Mutating a minibinder against a Nocardia STAS domain-containing protein

The target is a STAS domain-containing protein from Nocardia: MSTHFAAYPAGRPADRDGPEHGERVDLSTMPGARIIQFAVSHPRGDVTLIVVAGEIDLCTAPRLRDMLLRAYGSRVSTMVVDLSPVTFFAAAGLTTLIEAQAAAEQAAGRMVLITTVRCVDRVIEITGLSTTFRRVGSLAAALAETATGCEAGV

The starting minibinder has this sequence: SEEEIRRKLEEIAKKFAGKRMSAEDAKKEILEALEDIKKEKGVLVDIEENEPGTQILVIGENFLVDFRLAPLEGGMAEIQVNPLMLFLRRRRRR

Predicted complex (target, then binder):
């Protein structure tokens, strides 16, 4: 198993400005800096898997939103978002997932969440959103679900 | 009334958003400010203590507010408040 995540810190654009240490360095100077990281892969031609690691809060949610909203603009019919490596999940994460779900539906695509950790499960459940998202417990389950739906290679 | 609860939550959010204070004081003061709201029917106040900070959720039938006490050095925290989110996600009533 290779855990090569592309680091995507909230204050570090791939190019930016800054070179400068950007003024976004505020997260990098705090104890326990809040970093969100993504690993993107295509386990099947019609599926994009996005693995999200780190903390999802008001500061990092814009990076998550940008990542998820860009995914539905491709030829991919299913986006699988694996939240298993998430260590903190704030309400901004819910807002982002609701927006991404709506965007997927508008593009006639599908978003499936892998939710295996308490910090994510708790927030989704206590807010009454358990059935709003299509949730599964593993990548294997996500792939099986999409294969039996209408993603059987057509 | 629900409108009154939302107005009160907005006032509390404005009072604390961005404020820096000890994490323990922040938790105490936010919970004290929520005392009346927490007694309202259909409102749940949930607290989760996490390594990256304390999370206080205020959940009603059609709203959510999230207060995060983001840790700083020396036991201090910066209070992050996610905006009041309005939604109708509780389809089943008790």
């Amino acid at each position: 198993m290779s855990t090569h995540f592309a680091a995507y810190p909230a204050g570090r654009p791939a190019d930016r400005d800054g070179p400068e240490h950007g003024e976004r360095v505020d997260l990098s100077t705090m104890p326990g800096a809040r970093i969100i990281q993504f690993a993107v892969s295509h386990p099947r031609g019609d599926v994009t898997l996005i693995v999200v690691a780190g903390e999802i809060d008001l500061c990092t949610a814009p990076r998550l939103r940008d990542m998820l909203l860009r995914a539905y603009g491709s030829r991919v019919s299913t986006m699988v978002v694996d939240l298993s490596p998430v260590t903190f999940f704030a309400a901004a994460g819910l807002t982002t997932l609701i927006e991404a779900q709506a965007a997927a539906e508008q593009a006639a695509g599908r978003m499936v969440l892998i939710t295996t950790v308490r910090c994510v499960d708790r927030v989704i459940e206590i807010t009454g959103l358990s059935t709003t998202f299509r949730r599964v417990g593993s990548l294997a389950a996500a792939l099986a679900e999409t294969a039996t739906g209408c993603e059987a290679g057509v | 009334s629900e409108e009154e609860i939302r107005r009160k939550l907005e006032e509390i959010a404005k009072k604390f958003a961005g404020k820096r204070m000890s994490a323990e004081d922040a938790k105490k003061e936010i919970l004290e400010a929520l005392e009346d709201i927490k007694k309202e029917k259909g409102v749940l106040v949930d607290i989760e203590e996490n390594e990256p900070g304390t999370q206080i959720l205020v959940i009603g039938e059609n709203f959510l507010v999230d207060f995060r006490l983001a840790p700083l050095e020396g036991g201090m925290a910066e209070i992050q408040v996610n905006p009041l989110m309005l939604f109708l996600r509780r389809r089943r009533r008790r």

All structures and changes in binding described here are computed predictions, and none has been checked by experiment.

1. Q: What happens when the starting binder takes E48D and Q55H together? A: The design is predicted to be a much weaker binder, and the mutations are dropped. In the parent sequence, Glu48 forms salt bridges with the target's Arg118 and Arg122, while Gln55 rests against target Phe88 and hydrogen-bonds to the backbone of Phe89. The mutant cannot be placed reliably on the target. Aspartate may be too short to reach the arginines, but the two mutations cannot be judged separately here.

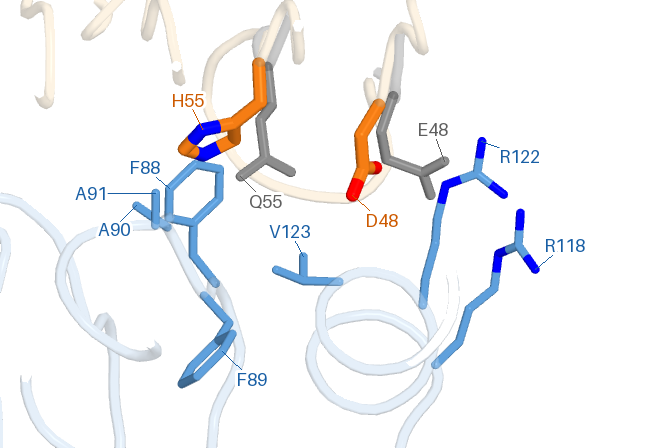
E48D and Q55H laid onto the parent's pose near target Phe88, Arg118 and Arg122, with old side chains gray, new ones orange and target residues blue. These views use one predicted model apiece and draw its polar contacts as dashes; some don't hold up in repeat predictions, and the text doesn't count them.

2. Q: How does P52A, in a binder loop, compare with the start? A: It is predicted to strengthen binding, and this design becomes the parent sequence. Pro52 lies against the target's Glu55 and Phe88, and alanine keeps only the Phe88 contact. Nearby, binder Gln55 gains a hydrogen bond to target Arg122. Removing the rigid proline ring may let the loop and the adjoining strand settle more favorably.

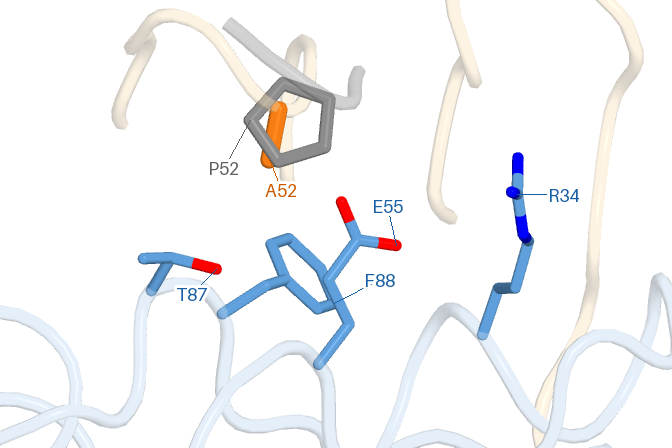
P52A with target Glu55, Thr87 and Phe88.

3. Q: What does R68W do in the binder's fourth strand? A: This design scores below the parent sequence and is set aside. Arg68 makes salt bridges with the target's Glu55 and Asp57 and lies against Phe88. Tryptophan touches target Arg34, Asp57 and Phe88, but it has no charge to offer the acidic pair. Its broad ring apparently does not repay the lost salt bridges.

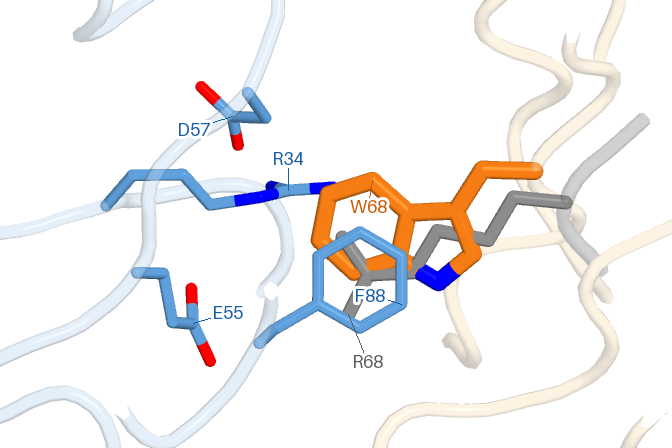
R68W with target Arg34, Glu55, Asp57 and Phe88.

4. Q: How does the binder fare with both I47F and P83M? A: The pair is predicted to weaken binding, so neither is kept. Position 47, in the second strand, only grazes target Arg122 as either isoleucine or phenylalanine. Pro83, in a loop, brushes target Leu58, whereas methionine finds no lasting contact. The binder also shifts on the target. These marginal contacts explain little, and either mutation could be responsible.

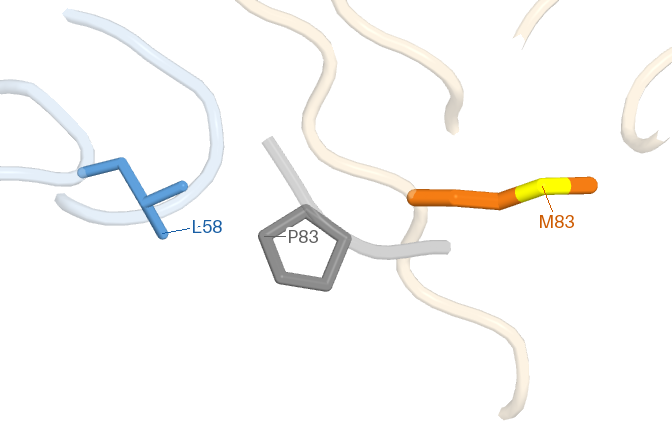
The P83M mutation with target Leu58.

5. Q: What comes of lengthening an acidic side chain with D66E? A: The design scores about level with the parent sequence, which stays in place. Asp66, in the fourth strand, sits against target Ala90 and hydrogen-bonds to the backbone of Ala91. Glutamate preserves both interactions and also packs against Ala91, while binder Arg68 comes close to the like-charged target Arg34. Either acid seems able to serve this stretch of backbone.

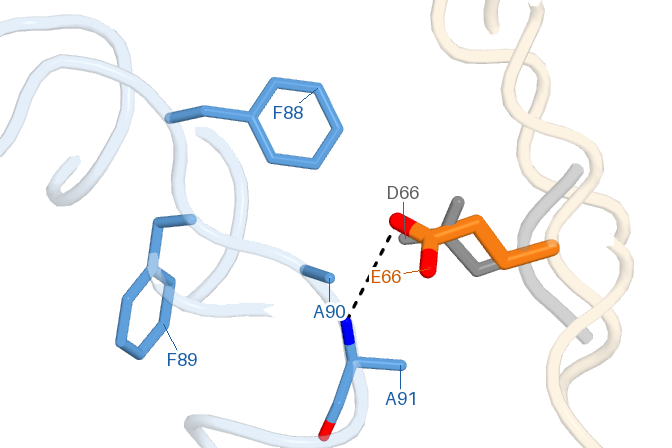
D66E with target Phe89, Ala90 and Ala91.

6. Q: What is the effect of L57T in the binder's third strand? A: It is predicted to weaken binding sharply and is not carried forward. Leu57 makes only light contact with the target's Arg122 and Ile126. Threonine hydrogen-bonds to Arg122 and packs against Ile126, so the contacts alone do not account for the drop. Leucine may provide nonpolar cover that a smaller, polar side chain cannot.

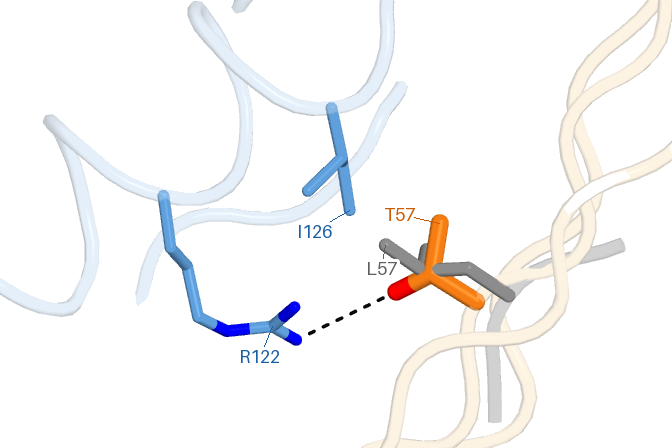
L57T with target Arg122 and Ile126.

7. Q: And what about L57Q at the same position? A: This design is also expected to be a far weaker binder, and Leu57 stays. Glutamine skims the target's Arg122, Val123 and Ile126, much as leucine skims Arg122 and Ile126. Since a short and a long polar replacement both fare badly, the position probably needs hydrophobic character, whether for the interface or for the binder's own fold.

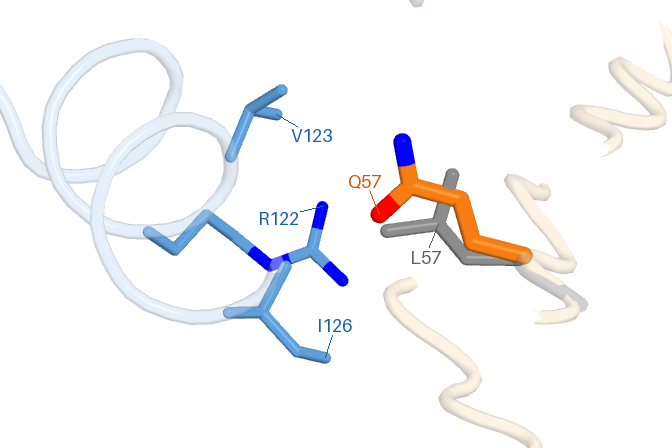
L57Q with target Arg122, Val123 and Ile126.

8. Q: How does L44D, in the second strand, affect the design? A: Predicted binding is essentially unchanged, and the parent sequence is retained. Leu44 packs against target Ile126. Aspartate has no persistent contact with the target, and the binder moves to a somewhat different pose. The leucine contact therefore looks dispensable, although the new pose may compensate for its loss.

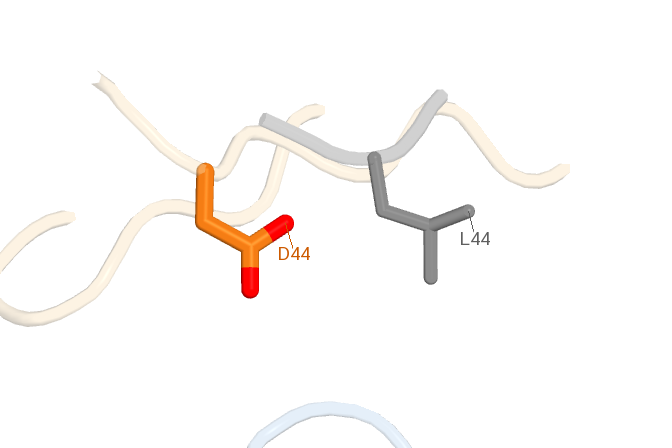
L44D, with the old binder laid onto the new pose and no target residue near enough to draw.

9. Q: What follows from combining Q55H with R92Y? A: The design is expected to be a stronger binder and becomes the parent sequence. Like Gln55, His55 packs against target Phe88 and hydrogen-bonds to Arg122. It gives up the bond to the backbone of target Phe89, but its own backbone now bonds to Arg122, as does that of binder Asp46. Loop position 92 has no stable target contact as arginine or tyrosine. Closer engagement of Arg122 is a plausible explanation, though neither mutation is tested alone. Histidine is evidently acceptable here, so the first design's result may reflect E48D or the proline then at binder position 52.

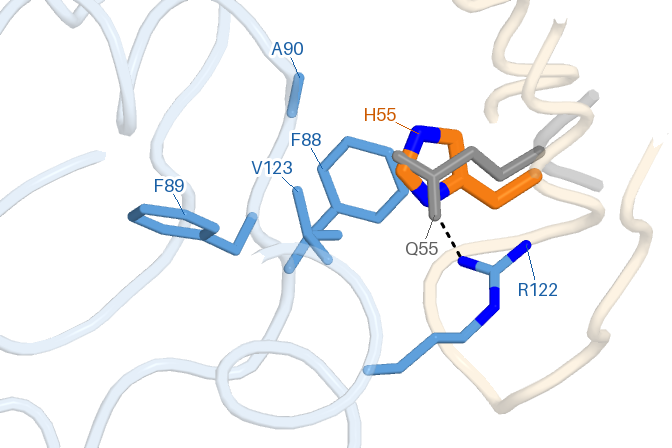
Q55H with target Phe88, Phe89 and Arg122.

10. Q: How does R68W behave in this new parent sequence? A: It scores far below the parent and is discarded. Arg68 still pairs with the target's Glu55 and Asp57 and rests on Phe88, but with tryptophan no dependable binding pose emerges. This suggests that the salt bridges help fix the binder's orientation.

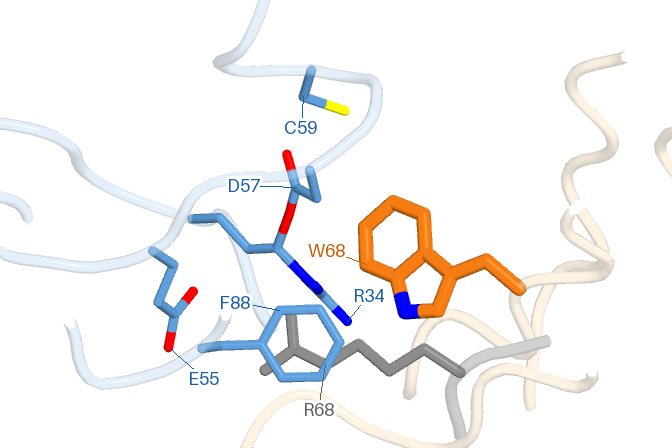
R68W with target Arg34, Glu55, Asp57, Cys59 and Phe88.

11. Q: What does R89L change near the binder's C-terminus? A: The mutation is predicted to strengthen binding and joins the parent sequence. Arg89 hydrogen-bonds to the backbone of target Thr127, whereas leucine packs against that residue. Binder Arg93 takes over the bond to the Thr127 backbone, the backbone of binder Tyr92 bonds to target Thr132, and binder Asn50 bonds to the backbone of target Thr87. In exchange, binder Glu48 loses its salt bridge with Arg122, and binder Asn82 leaves target Ala92. Leucine may seat the tail so that its neighbors can reach the target.

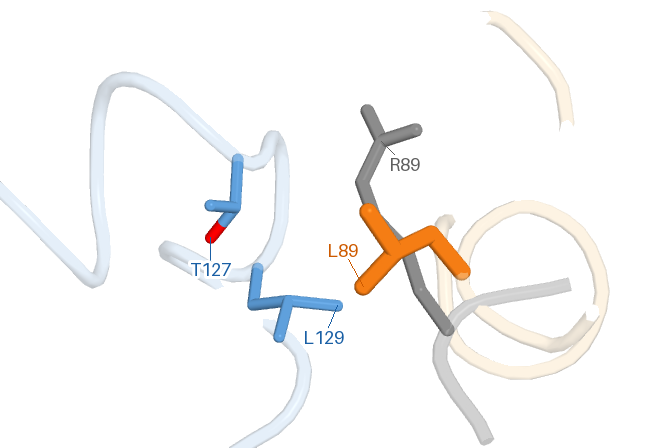
R89L with target Thr127 and Leu129.

12. Q: What happens with a larger ring in the third strand, through H55W? A: The design is expected to be a much weaker binder, so His55 remains. Histidine packs against the target's Phe88 and Arg122 and hydrogen-bonds to Arg122 through both side chain and backbone. The tryptophan version yields no trustworthy pose. A site that accepts glutamine and histidine may lack room for a double ring, and tryptophan cannot accept a side-chain hydrogen bond as they do.

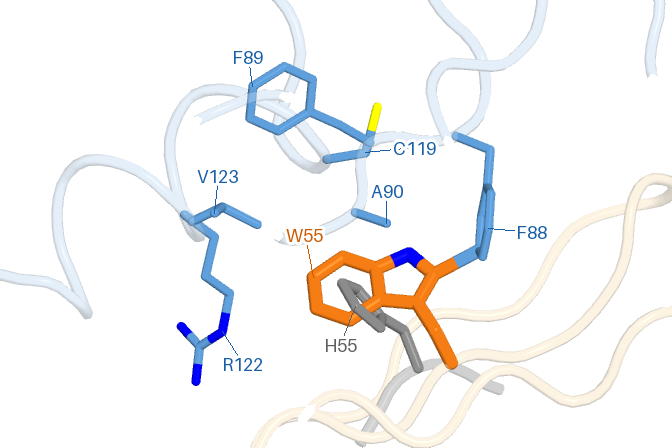
H55W with target Phe88, Cys119, Arg122 and Val123.

13. Q: How does R68W fare now that the binder carries Leu89? A: Once more it is predicted to weaken binding greatly, and Arg68 is kept. The parent's salt bridges to target Glu55 and Asp57 are no longer possible, and the mutant's placement is uncertain. The added contacts in the tail apparently cannot replace this charge pairing.

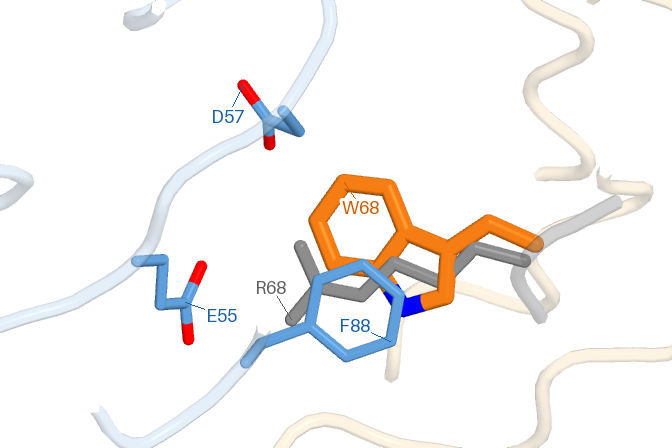
R68W laid onto the parent's pose, with target Glu55, Asp57 and Phe88.

14. Q: What if H55Q and Y92R restore the starting residues at those positions? A: The design scores below the parent sequence, and both mutations are dropped. Gln55 keeps the Phe88 contact and a hydrogen bond to target Arg122 and regains the bond to the Phe89 backbone, but its own backbone no longer binds Arg122. Tyr92 packs against target Ile98 and bonds through its backbone to Thr132, while Arg92 holds neither. Binder Arg93 also releases target Thr127. The return of the salt bridge from binder Glu48 to Arg122, and of contact between binder position 52 and target Glu55, seems not to compensate. The result supports His55 and Tyr92 as a pair without dividing the credit.

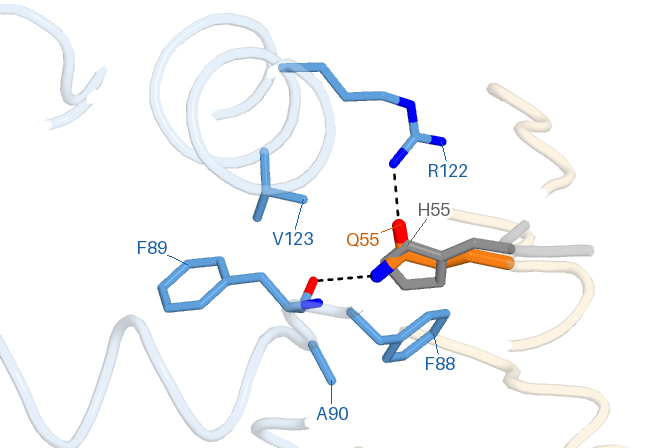
The H55Q mutation with target Phe88, Phe89 and Arg122.

15. Q: What does R94H do at the binder's last residue? A: The design is expected to bind about as well as the parent sequence, which is left unchanged. Arg94 only brushes the target's Thr131 and Thr132, and histidine makes no consistent contact. The tip of the tail probably contributes little.

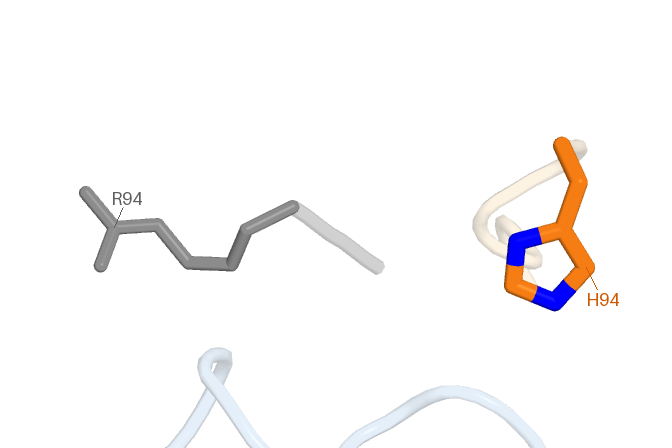
R94H, with the old binder laid onto the new pose and no target residue within drawing range.

16. Q: What is the result of trimming a second-strand side chain with I47V? A: It makes no appreciable difference to predicted binding and is not adopted. Isoleucine and valine both make just a glancing contact with target Arg122. Both are branched, nonpolar residues suited to a strand, which may be why the swap passes unnoticed.

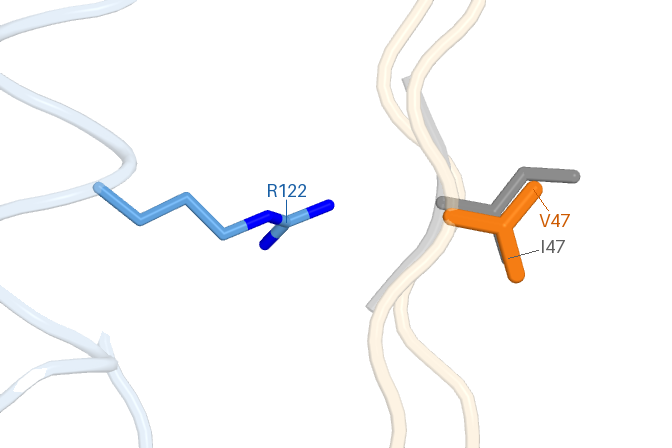
I47V with target Arg122.

The best design overall carries P52A, Q55H, R89L and R92Y. It is predicted to be a much stronger binder than the start, with a confidently modelled interface, and its sequence is: SEEEIRRKLEEIAKKFAGKRMSAEDAKKEILEALEDIKKEKGVLVDIEENEAGTHILVIGENFLVDFRLAPLEGGMAEIQVNPLMLFLLRRYRR

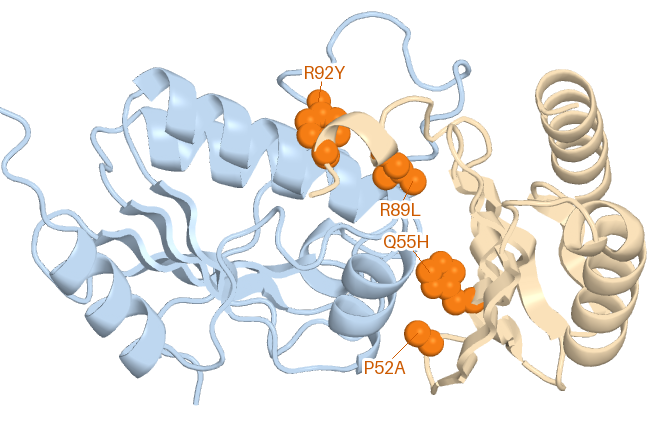
The whole final complex, with the target pale blue, the binder pale orange and side chains that differ from the start as orange spheres.

What this target wants, according to the predictions, is matched charge around a nonpolar center. Binder position 68 favors arginine, facing the target's Glu55 and Asp57. Binder Asp46 and Glu48 supply acids for target Arg122 and Arg118, although neither is tested alone. Position 55 suits a medium-sized hydrogen-bonding residue between target Phe88 and Arg122, with histidine preferred when paired with Tyr92. Position 66 takes either acid against the backbone of target Ala91, and position 52 favors alanine over proline beside target Phe88.

The predictions also favor leucine at binder position 57, against target Arg122 and Val123. Binder Ile59 and Leu64, never mutated here, extend the nonpolar surface over target Ile126, Ala91 and Thr127. In the tail, Leu89 lies on target Thr127 and Tyr92 on Ile98, with Arg93 bonding to the Thr127 backbone. Binder positions 44, 47 and 94 tolerate L44D, I47V and R94H. The changes to avoid are tryptophan at 55 or 68, polar residues at 57, and the combinations of E48D with Q55H and I47F with P83M.